# Design review: a nanobody against the carrier domain of nonribosomal peptide synthetase 5

The target is the carrier domain of nonribosomal peptide synthetase 5 from Aspergillus fumigatus.

Target sequence: QELENNLTDVVCECLGLEIQDVDADKSFWDLGAQSMDALKLQHLCEKRGVRVRLRDIFVSRSLLELATCAVII

Starting nanobody, numbered sequentially along the chain: QVKLQESGGGLVQPGESLTLSCAVSVRGFSRYLMGWYRQAPGKQREMVASIPNPTMGVYLDSVKGRFTVSRDNTKNTVKLQMNSLKPEDTAIYYCNAALLRPGSDDDYWGQGTQVTVSS

Here is the predicted structure of the unmutated complex.
């Protein structure tokens, strides 16, 4: 739950979205991300003490799924 | 079993170009995130470029604009075009395959190919 909330906040920052526009059942790509946004997402997550792998960013079908793959560092 | 074979390394002068190639022996090649990593003496291995499908590539900042990663899913090959090479690009370059399945830790590495840019 904490990871899910943190991830939603990071995605808003990454893509310039408002919290009400982020549906966690949507993928990072469905929300309009481009390929290099994956690296920006990783960086922003790391700043908040969360590690996400590129492989999981590319393959996750929702932000909820991505959150299950994230690791607190 | 997944097997990766890199080729195309060598000794070049600054400003020159090299093309690295990785031949991959695997079923379902398109299910893998392919990538190029490098390791210089005394340094940690770092991601240089990653490519989940033929239309998307991500790059280490210091190589963006100089290096281009591509893949051919019909030939099971990955290539790294390296332009405007610099001495700091000197490293062993490794091909990597990571299964694109949620939560998977399946990861495979080649033996590496040496790239040396004279100073």
């Amino acid at each position: 739950q904490e990871l899910e909330n943190n991830l939603t906040d990071v995605v808003c920052e990454c893509l310039g979205l408002e919290i009400q526009d982020v549906d966690a059942d949507k993928s990072f790509w469905d929300l309009g991300a481009q390929s290099m946004d994956a690296l920006k997402l990783q960086h922003l997550c790391e700043k908040r003490g969360v590690r996400v792998r590129l492989r999981d960013i590319f393959v996750s079908r929702s932000l909820l799924e991505l959150a299950t793959c994230a690791v607190i560092i | 079993q997944v097997k990766l074979q890199e080729s195309g390394g060598g000794l070049v002068q600054p400003g020159e170009s090299l093309t690295l190639s990785c031949a991959v022996s695997v079923r379902g090649f398109s299910r893998y995130l392919m990538g190029w990593y490098r390791q210089a003496p005394g340094k940690q291995r770092e991601m240089v470029a990653s490519i989940p499908n033929p239309t998307m590539g991500v790059y280490l900042d210091s190589v963006k604009g100089r290096f281009t990663v591509s893949r051919d899913n019909t030939k099971n090959t990955v290539k790294l075009q390296m332009n405007s090479l610099k001495p700091e690009d000197t490293a062993i370059y490794y091909c990597n395959a990571a299964l694109l399945r949620p939560g998977s830790d399946d990861d495979y590495w080649g033996q590496g190919t040496q790239v040396t840019v004279s100073s």

All structures and outcomes here are computed rather than measured, so real binding may differ.

## Step 1: L99V

Leu99, in the binder's CDR3, only grazes target Arg55. The binder with L99V is a weaker predicted hit than the running best, which remains the starting design. Val99 grazes the same arginine, so the contacts do not explain the loss. A β-branched side chain may suit the loop's conformation less well.

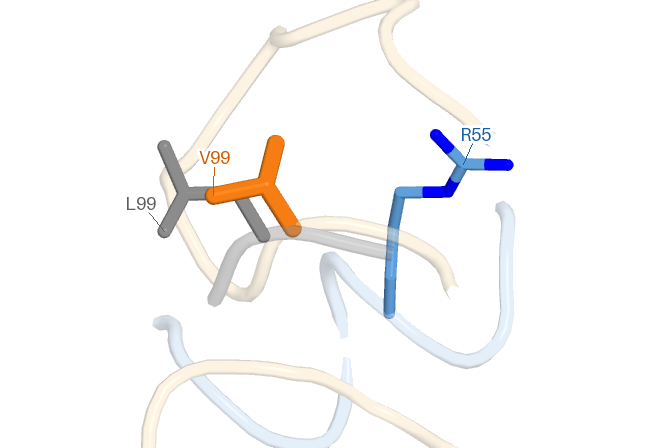
L99V beside target Arg55, with the old side chain in gray, the new one in orange and the target in blue. Only one of the repeated predictions is pictured each time, with dashes for its possible hydrogen bonds; the text follows the consensus of the predictions, so the two can differ.

## Step 2: S50T+V58T+Y59M

In CDR2, Val58 rests against target Ser35, Met36, Leu39 and Phe58. Binder Ser50 brushes target Leu54, and binder Tyr59 brushes target Met36 and Leu39. The predicted outcome of S50T+V58T+Y59M for engagement of the target is a large loss, and the mutations are dropped. No reliable bound arrangement emerges. Thr58 would bring a hydroxyl into a mostly hydrophobic patch, though its effect cannot be separated from the others.

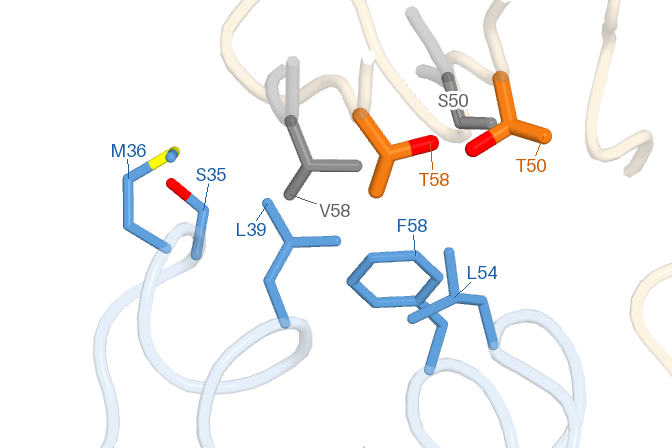
V58T and S50T with target Ser35, Met36, Leu39, Leu54 and Phe58.

## Step 3: V58W+G103Y+S104Q

Binder Val58 covers the patch around target Met36 and Leu39. In CDR3, Gly103 skims target Arg53, Asp56 and Cys69, while Ser104 has a backbone hydrogen bond with target Arg53. Built from the running best, the V58W+G103Y+S104Q variant is predicted to be much the weaker binder and is set aside. Its placement on the target is uncertain. All three residues grow, so crowding is a plausible cause.

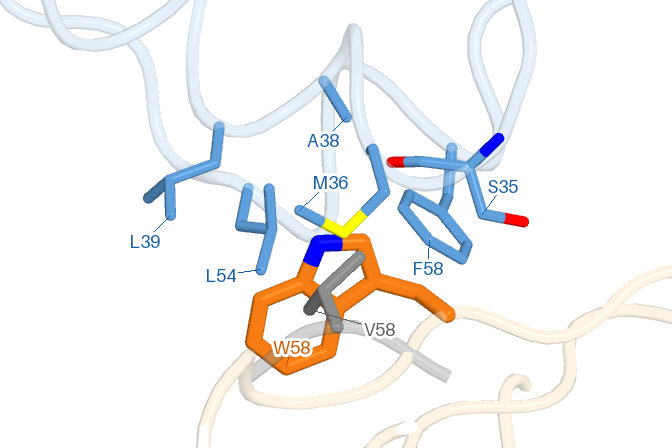
V58W with target Ser35, Met36, Ala38, Leu39, Leu54 and Phe58.

## Step 4: L33M+L99R+D106N

Leu33 in CDR1 lies against target Leu54, Arg55 and Phe58. Binder Leu99 grazes that arginine, and binder Asp106 has a backbone hydrogen bond with it. For this binder, L33M+L99R+D106N is expected to hinder binding severely, so the running best stands. The new contacts cannot be assigned. Adding a positive charge and removing a negative one near target Arg55 may be unfavorable, but Met33 could also contribute.

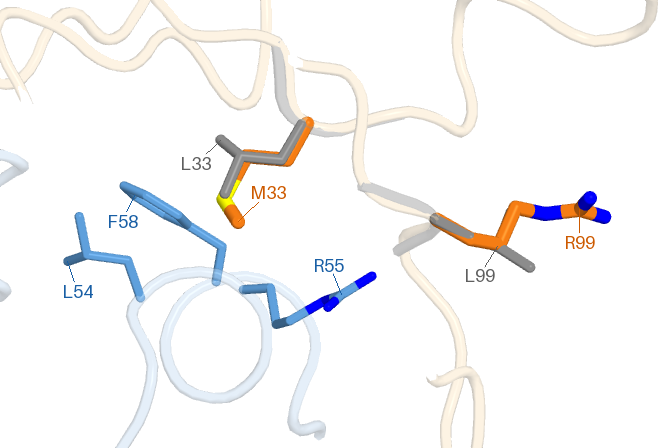
L33M and L99R laid onto the earlier design's pose, with target Leu54, Arg55 and Phe58.

## Step 5: P52A+R101E+D107E

Pro52 in CDR2 sits against target Phe58. In CDR3, Arg101 lightly touches target Val59, and Asp107 just reaches target Arg55. Here is what P52A+R101E+D107E does to this binder: it raises predicted affinity, and all three mutations enter the running best.

Ala52 keeps the contact with target Phe58, although binder Val58 loses its own. Glu101 and Glu107 remain marginal contacts. Removing the proline may relax CDR2, and a more negative CDR3 may complement target Arg53 and Arg55, but no single mutation can be credited.

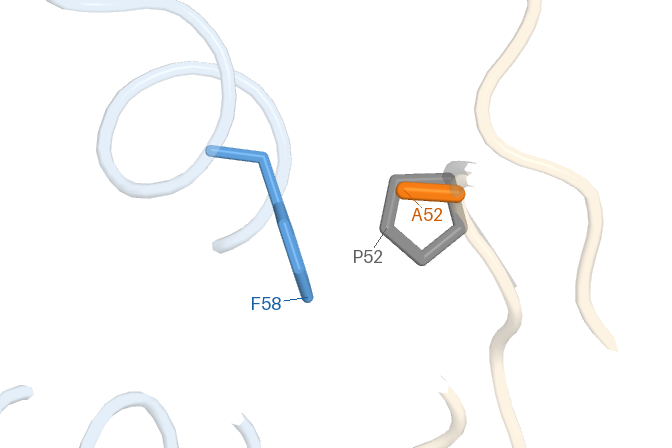
P52A beside target Phe58.

## Step 6: S50Y+G103D+S104D

Binder Ser50 brushes target Leu54, and binder Gly103 skims target Arg53, Asp56 and Cys69. Binder Ser104 now has backbone hydrogen bonds with target Arg53 and Arg55. With S50Y+G103D+S104D, computed binding comes out far weaker than for the running best, which is retained. There is no trustworthy complex to inspect. Tyr50 may be too bulky, or the loop may need glycine's flexibility; extra negative charge is evidently no guarantee of a gain.

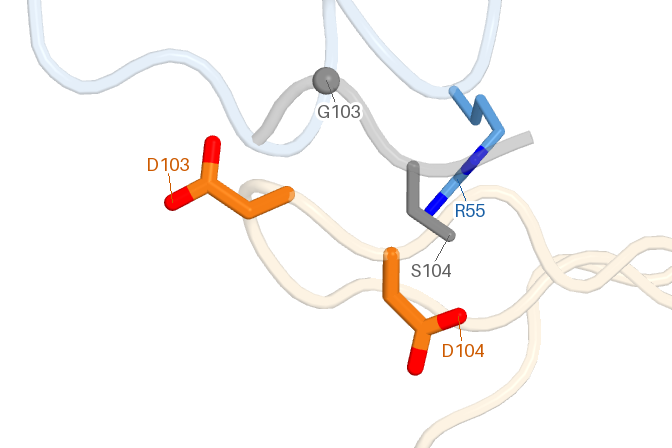
S104D and G103D with target Arg55.

## Step 7: M56N

Met56 in CDR2 nestles against target Trp29, Ser35 and Phe58. The binder with M56N is a much weaker predicted hit than the running best, so methionine stays. Asn56 retains only target Ser35. Binder Gly57 also loses its backbone hydrogen bond to that serine, and binder Val58 loses its packing against target Met36. The short, polar side chain probably cannot cover the aromatic surface that methionine reaches.

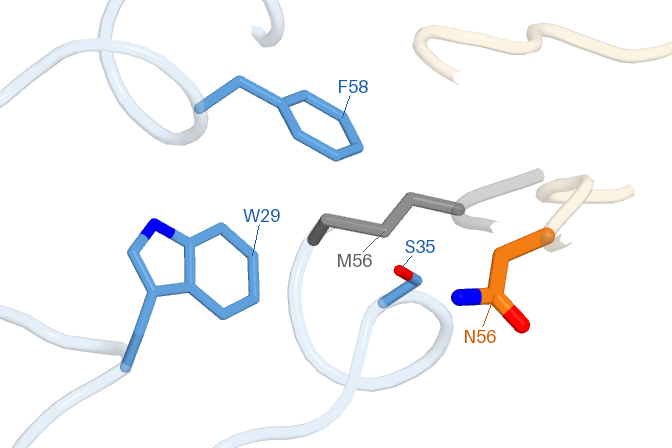
M56N with target Trp29, Ser35 and Phe58.

## Step 8: L33P+G57R+L99H

Binder Leu33 contacts target Leu54, Arg55 and Phe58. Binder Gly57 and, in this running best, Leu99 have backbone hydrogen bonds with target Ser35 and Arg55, respectively. The modelled outcome of L33P+G57R+L99H for target engagement is a large loss, and nothing is carried forward. The variant finds no dependable position. Introducing proline or replacing glycine could distort the backbone, though the three mutations cannot be disentangled.

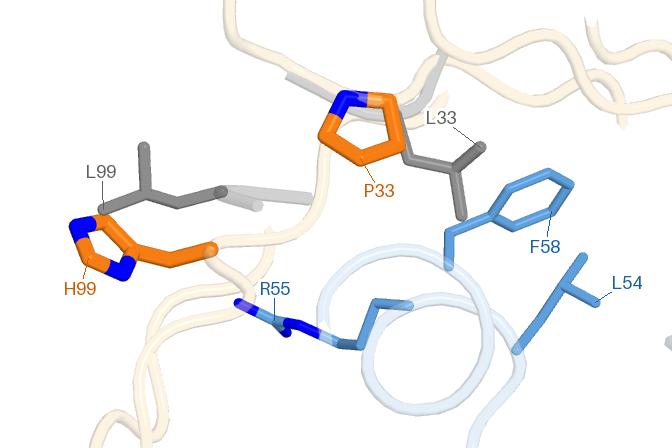
L33P and L99H laid onto the earlier design's pose, with target Leu54, Arg55 and Phe58.

## Step 9: E101A

Binder Glu101 makes only glancing contact with target Val59. Built from the running best, the E101A variant is predicted to bind neither more strongly nor more weakly, and Glu101 is kept.

Ala101 brushes target Asp56 and Val59. Binder Glu107 gains a salt bridge to target Arg55, while binder Leu99 loses its backbone hydrogen bond there. These changes may offset each other. The acid at position 101 appears dispensable, although removing arginine in step 5 could still have mattered.

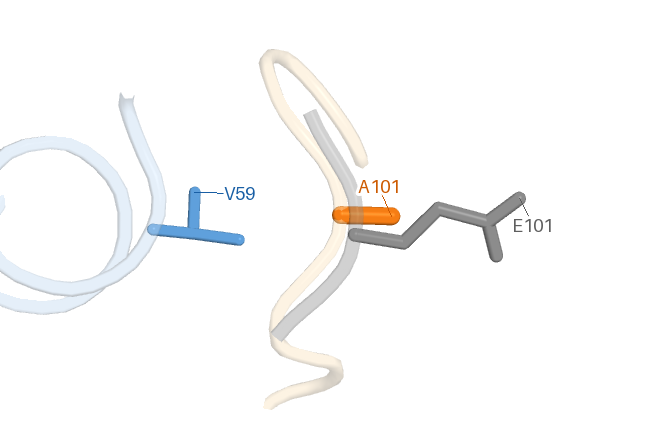
E101A beside target Val59.

## Step 10: A98R

Ala98 in CDR3 sits directly against target Arg55. For this binder, A98R is predicted to hinder binding greatly, and alanine stays. The bound geometry becomes uncertain. A long, positive side chain in place of a methyl group probably both crowds and repels the target arginine.

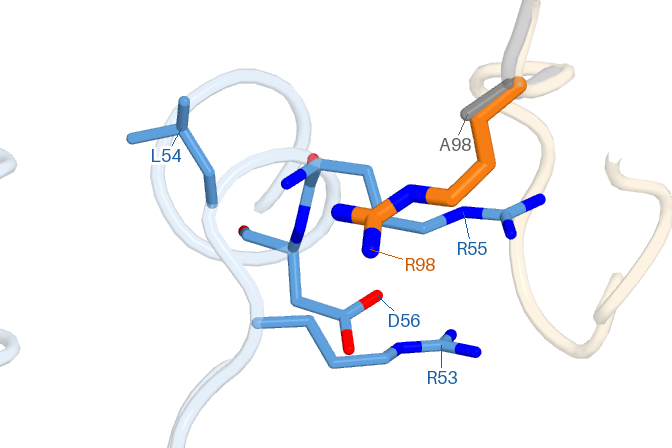
A98R laid onto the earlier design's pose, with target Arg53, Leu54, Arg55 and Asp56.

## Step 11: S50E

Binder Ser50 has only slight contact with target Leu54. Here is what S50E does to this binder: it sharply lowers predicted affinity, leaving the running best unchanged. No credible interface is obtained. Glutamate may be too large, or costly to bury beside a leucine. The losses with threonine and tyrosine here also fit a tight space, though both come with other mutations.

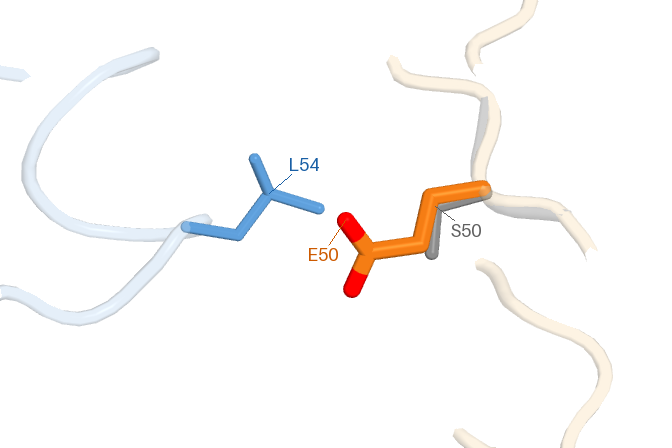
S50E laid onto the earlier design's pose, beside target Leu54.

## Step 12: P102I

Pro102 in CDR3 leans on target Val59 and Glu65. With P102I, modelled binding comes out stronger than for the running best, and the mutation is carried forward. Ile102 keeps both contacts and adds target Ser60 and Cys69. The larger hydrophobic side chain probably covers this surface more fully, and release of proline's backbone constraint may also help.

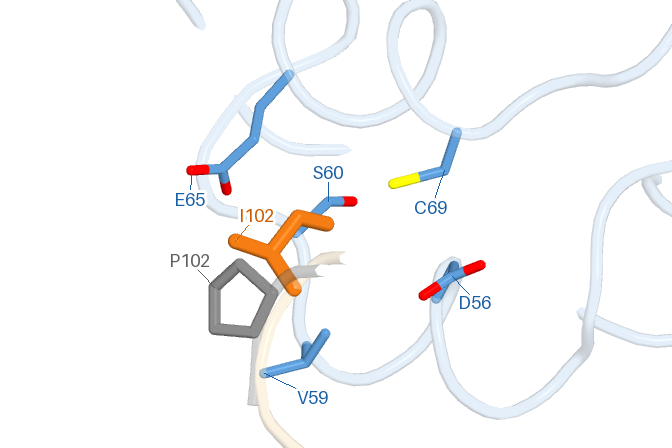
P102I with target Asp56, Val59, Ser60, Glu65 and Cys69.

## Step 13: L33D+A52V+A98Y

Binder Leu33 spans target Leu54, Arg55 and Phe58, while binder Ala52 meets that phenylalanine and Ala98 that arginine. The binder with L33D+A52V+A98Y is a far weaker predicted hit than the running best and is discarded. Its contacts cannot be read with confidence. Aspartate removes a central hydrophobic side chain while both alanines gain bulk, and any of these changes could spoil the fit.

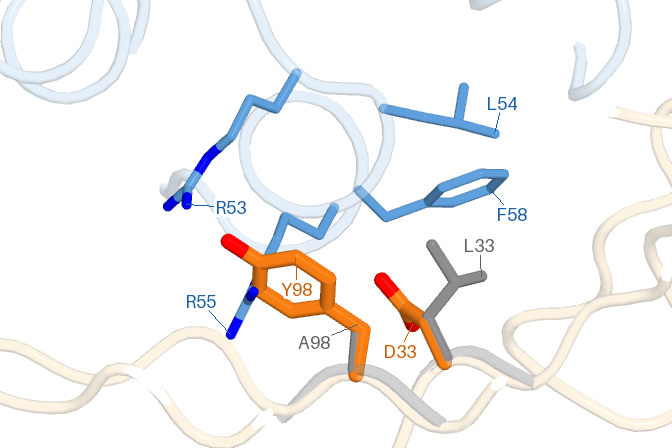
L33D and A98Y laid onto the earlier design's pose, with target Arg53, Leu54, Arg55 and Phe58.

## Step 14: Y59I

Tyr59 in CDR2 just reaches target Met36 and Leu39. The predicted outcome of Y59I for engagement of the target is an improvement, and Ile59 joins the running best. It touches the same two residues just as lightly, so the contacts leave the gain unexplained. An indirect effect on the strand carrying binder Val58 is possible.

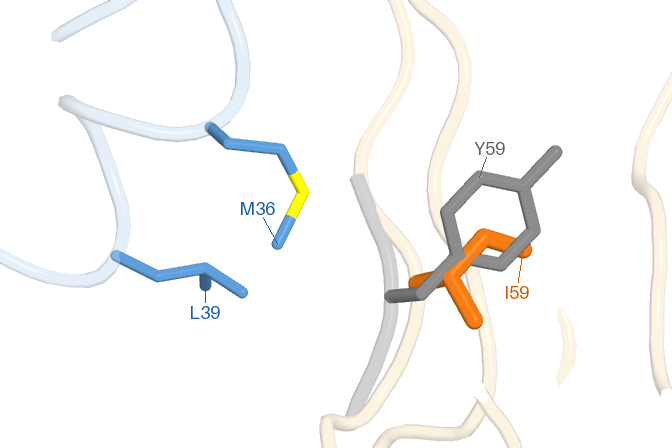
Y59I with target Met36 and Leu39.

## Step 15: L99D

Binder Leu99 has a backbone hydrogen bond with target Arg55. Built from the running best, the L99D variant is expected to be much the weaker binder, so leucine stays.

Asp99 only grazes the arginine, which gains a salt bridge with binder Glu107. A similar exchange is neutral in step 9, so the lost hydrogen bond alone is an unlikely explanation. Together with L99V, this suggests that the leucine side chain supports the shape of CDR3.

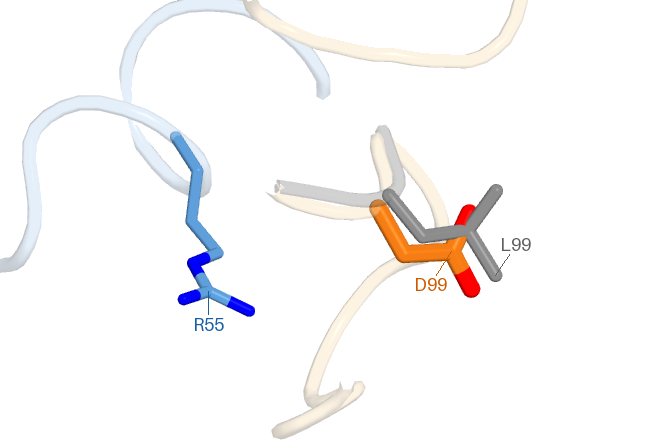
L99D beside target Arg55.

## Step 16: I59V+I102K+D106G

Binder Ile59 brushes target Met36 and Leu39, and binder Ile102 now rests on target Ser60, Glu65 and Cys69. Binder Asp106 has a backbone hydrogen bond with target Arg55. For this binder, I59V+I102K+D106G greatly hinders predicted binding and is not kept.

Binder Val59 keeps the light contacts and Gly106 the hydrogen bond. Lys102 lies against target Glu65 and forms a salt bridge with it, but gives up the packing on target Ser60 and Cys69. The ion pair may not repay that loss, although the other two mutations could also be responsible.

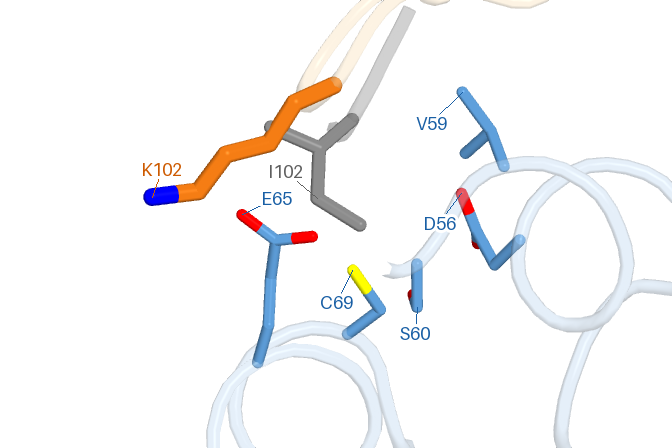
I102K with target Asp56, Val59, Ser60, Glu65 and Cys69.

## Step 17: M56Q

Binder Met56 contacts target Trp29, Ser35 and Phe58. Here is what M56Q does to this binder: it leaves predicted affinity about unchanged, and the running best keeps methionine.

Gln56 holds only target Phe58, and binder Gly57 loses its hydrogen bond to target Ser35. Asparagine in step 7 also loses that bond and target Trp29, yet fares far worse. Glutamine's extra methylene, by preserving the reach to target Phe58, may make the difference.

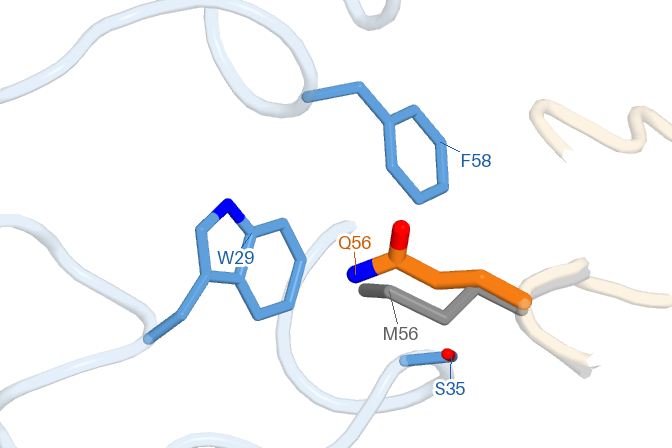
M56Q with target Trp29, Ser35 and Phe58.

## Step 18: M56N+L99W+L100I

Binder Met56 meets target Trp29, Ser35 and Phe58. In CDR3, Leu99 has its backbone hydrogen bond with target Arg55, and Leu100 lies across target Arg55 and Val59. With M56N+L99W+L100I, computed binding comes out far weaker than for the running best, which stands. The variant cannot be placed reliably. M56N is costly alone in step 7 and may suffice here, leaving the effects of the two leucine replacements unresolved.

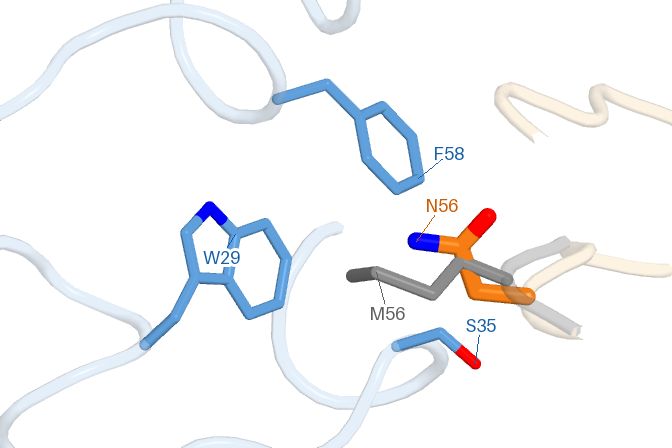
M56N laid onto the earlier design's pose, with target Trp29, Ser35 and Phe58.

## The resulting design

The overall best carries P52A+Y59I+R101E+P102I+D107E, from steps 5, 12 and 14. It is predicted to bind far better than the starting nanobody, with a confidently modelled interface.

Final sequence: QVKLQESGGGLVQPGESLTLSCAVSVRGFSRYLMGWYRQAPGKQREMVASIANPTMGVILDSVKGRFTVSRDNTKNTVKLQMNSLKPEDTAIYYCNAALLEIGSDDEYWGQGTQVTVSS

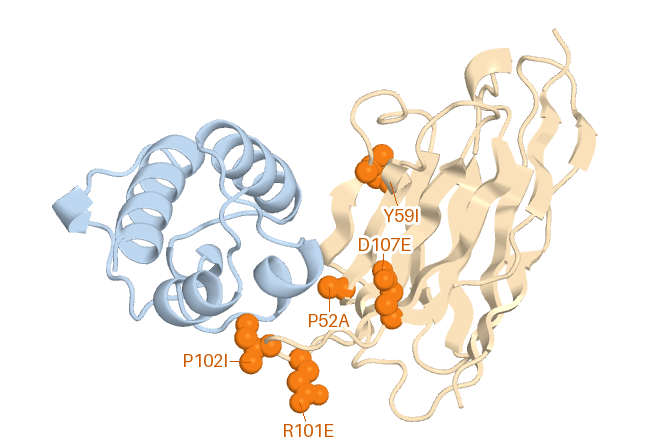
The whole final complex, with the target in pale blue, the binder in pale orange and side chains that differ from the start as orange spheres.

## What this target wants from a binder

The predictions favor a close fit around target Arg55 and Phe58. Binder Leu33 spans both, while a small Ala98 and a hydrophobic Leu100 lie against the arginine. Binder Leu99, Ser104 and Asp106 add backbone hydrogen bonds to it. Nearby, target Arg53 takes a backbone hydrogen bond from binder Ser104 and a salt bridge from binder Asp105.

In CDR2, the predictions favor small residues at 50 and 52, isoleucine at 59, and a side chain at 56 long enough to reach target Phe58, either methionine or glutamine. Binder Val58 and the untested framework residue Met47 give hydrophobic cover to target Leu39. In CDR3, isoleucine is preferred to proline at 102, facing target Ser60, Glu65 and Cys69.

The predictions argue against glutamate at binder position 50, asparagine at 56, arginine at 98, and valine or aspartate at 99. Replacing binder Leu33, Gly57, Val58, Gly103 or Ser104 also looks risky, though that evidence comes only from combined mutations. No variant that gains a salt bridge improves on the running best, so the predictions favor preserving packing and loop shape over adding charge pairs.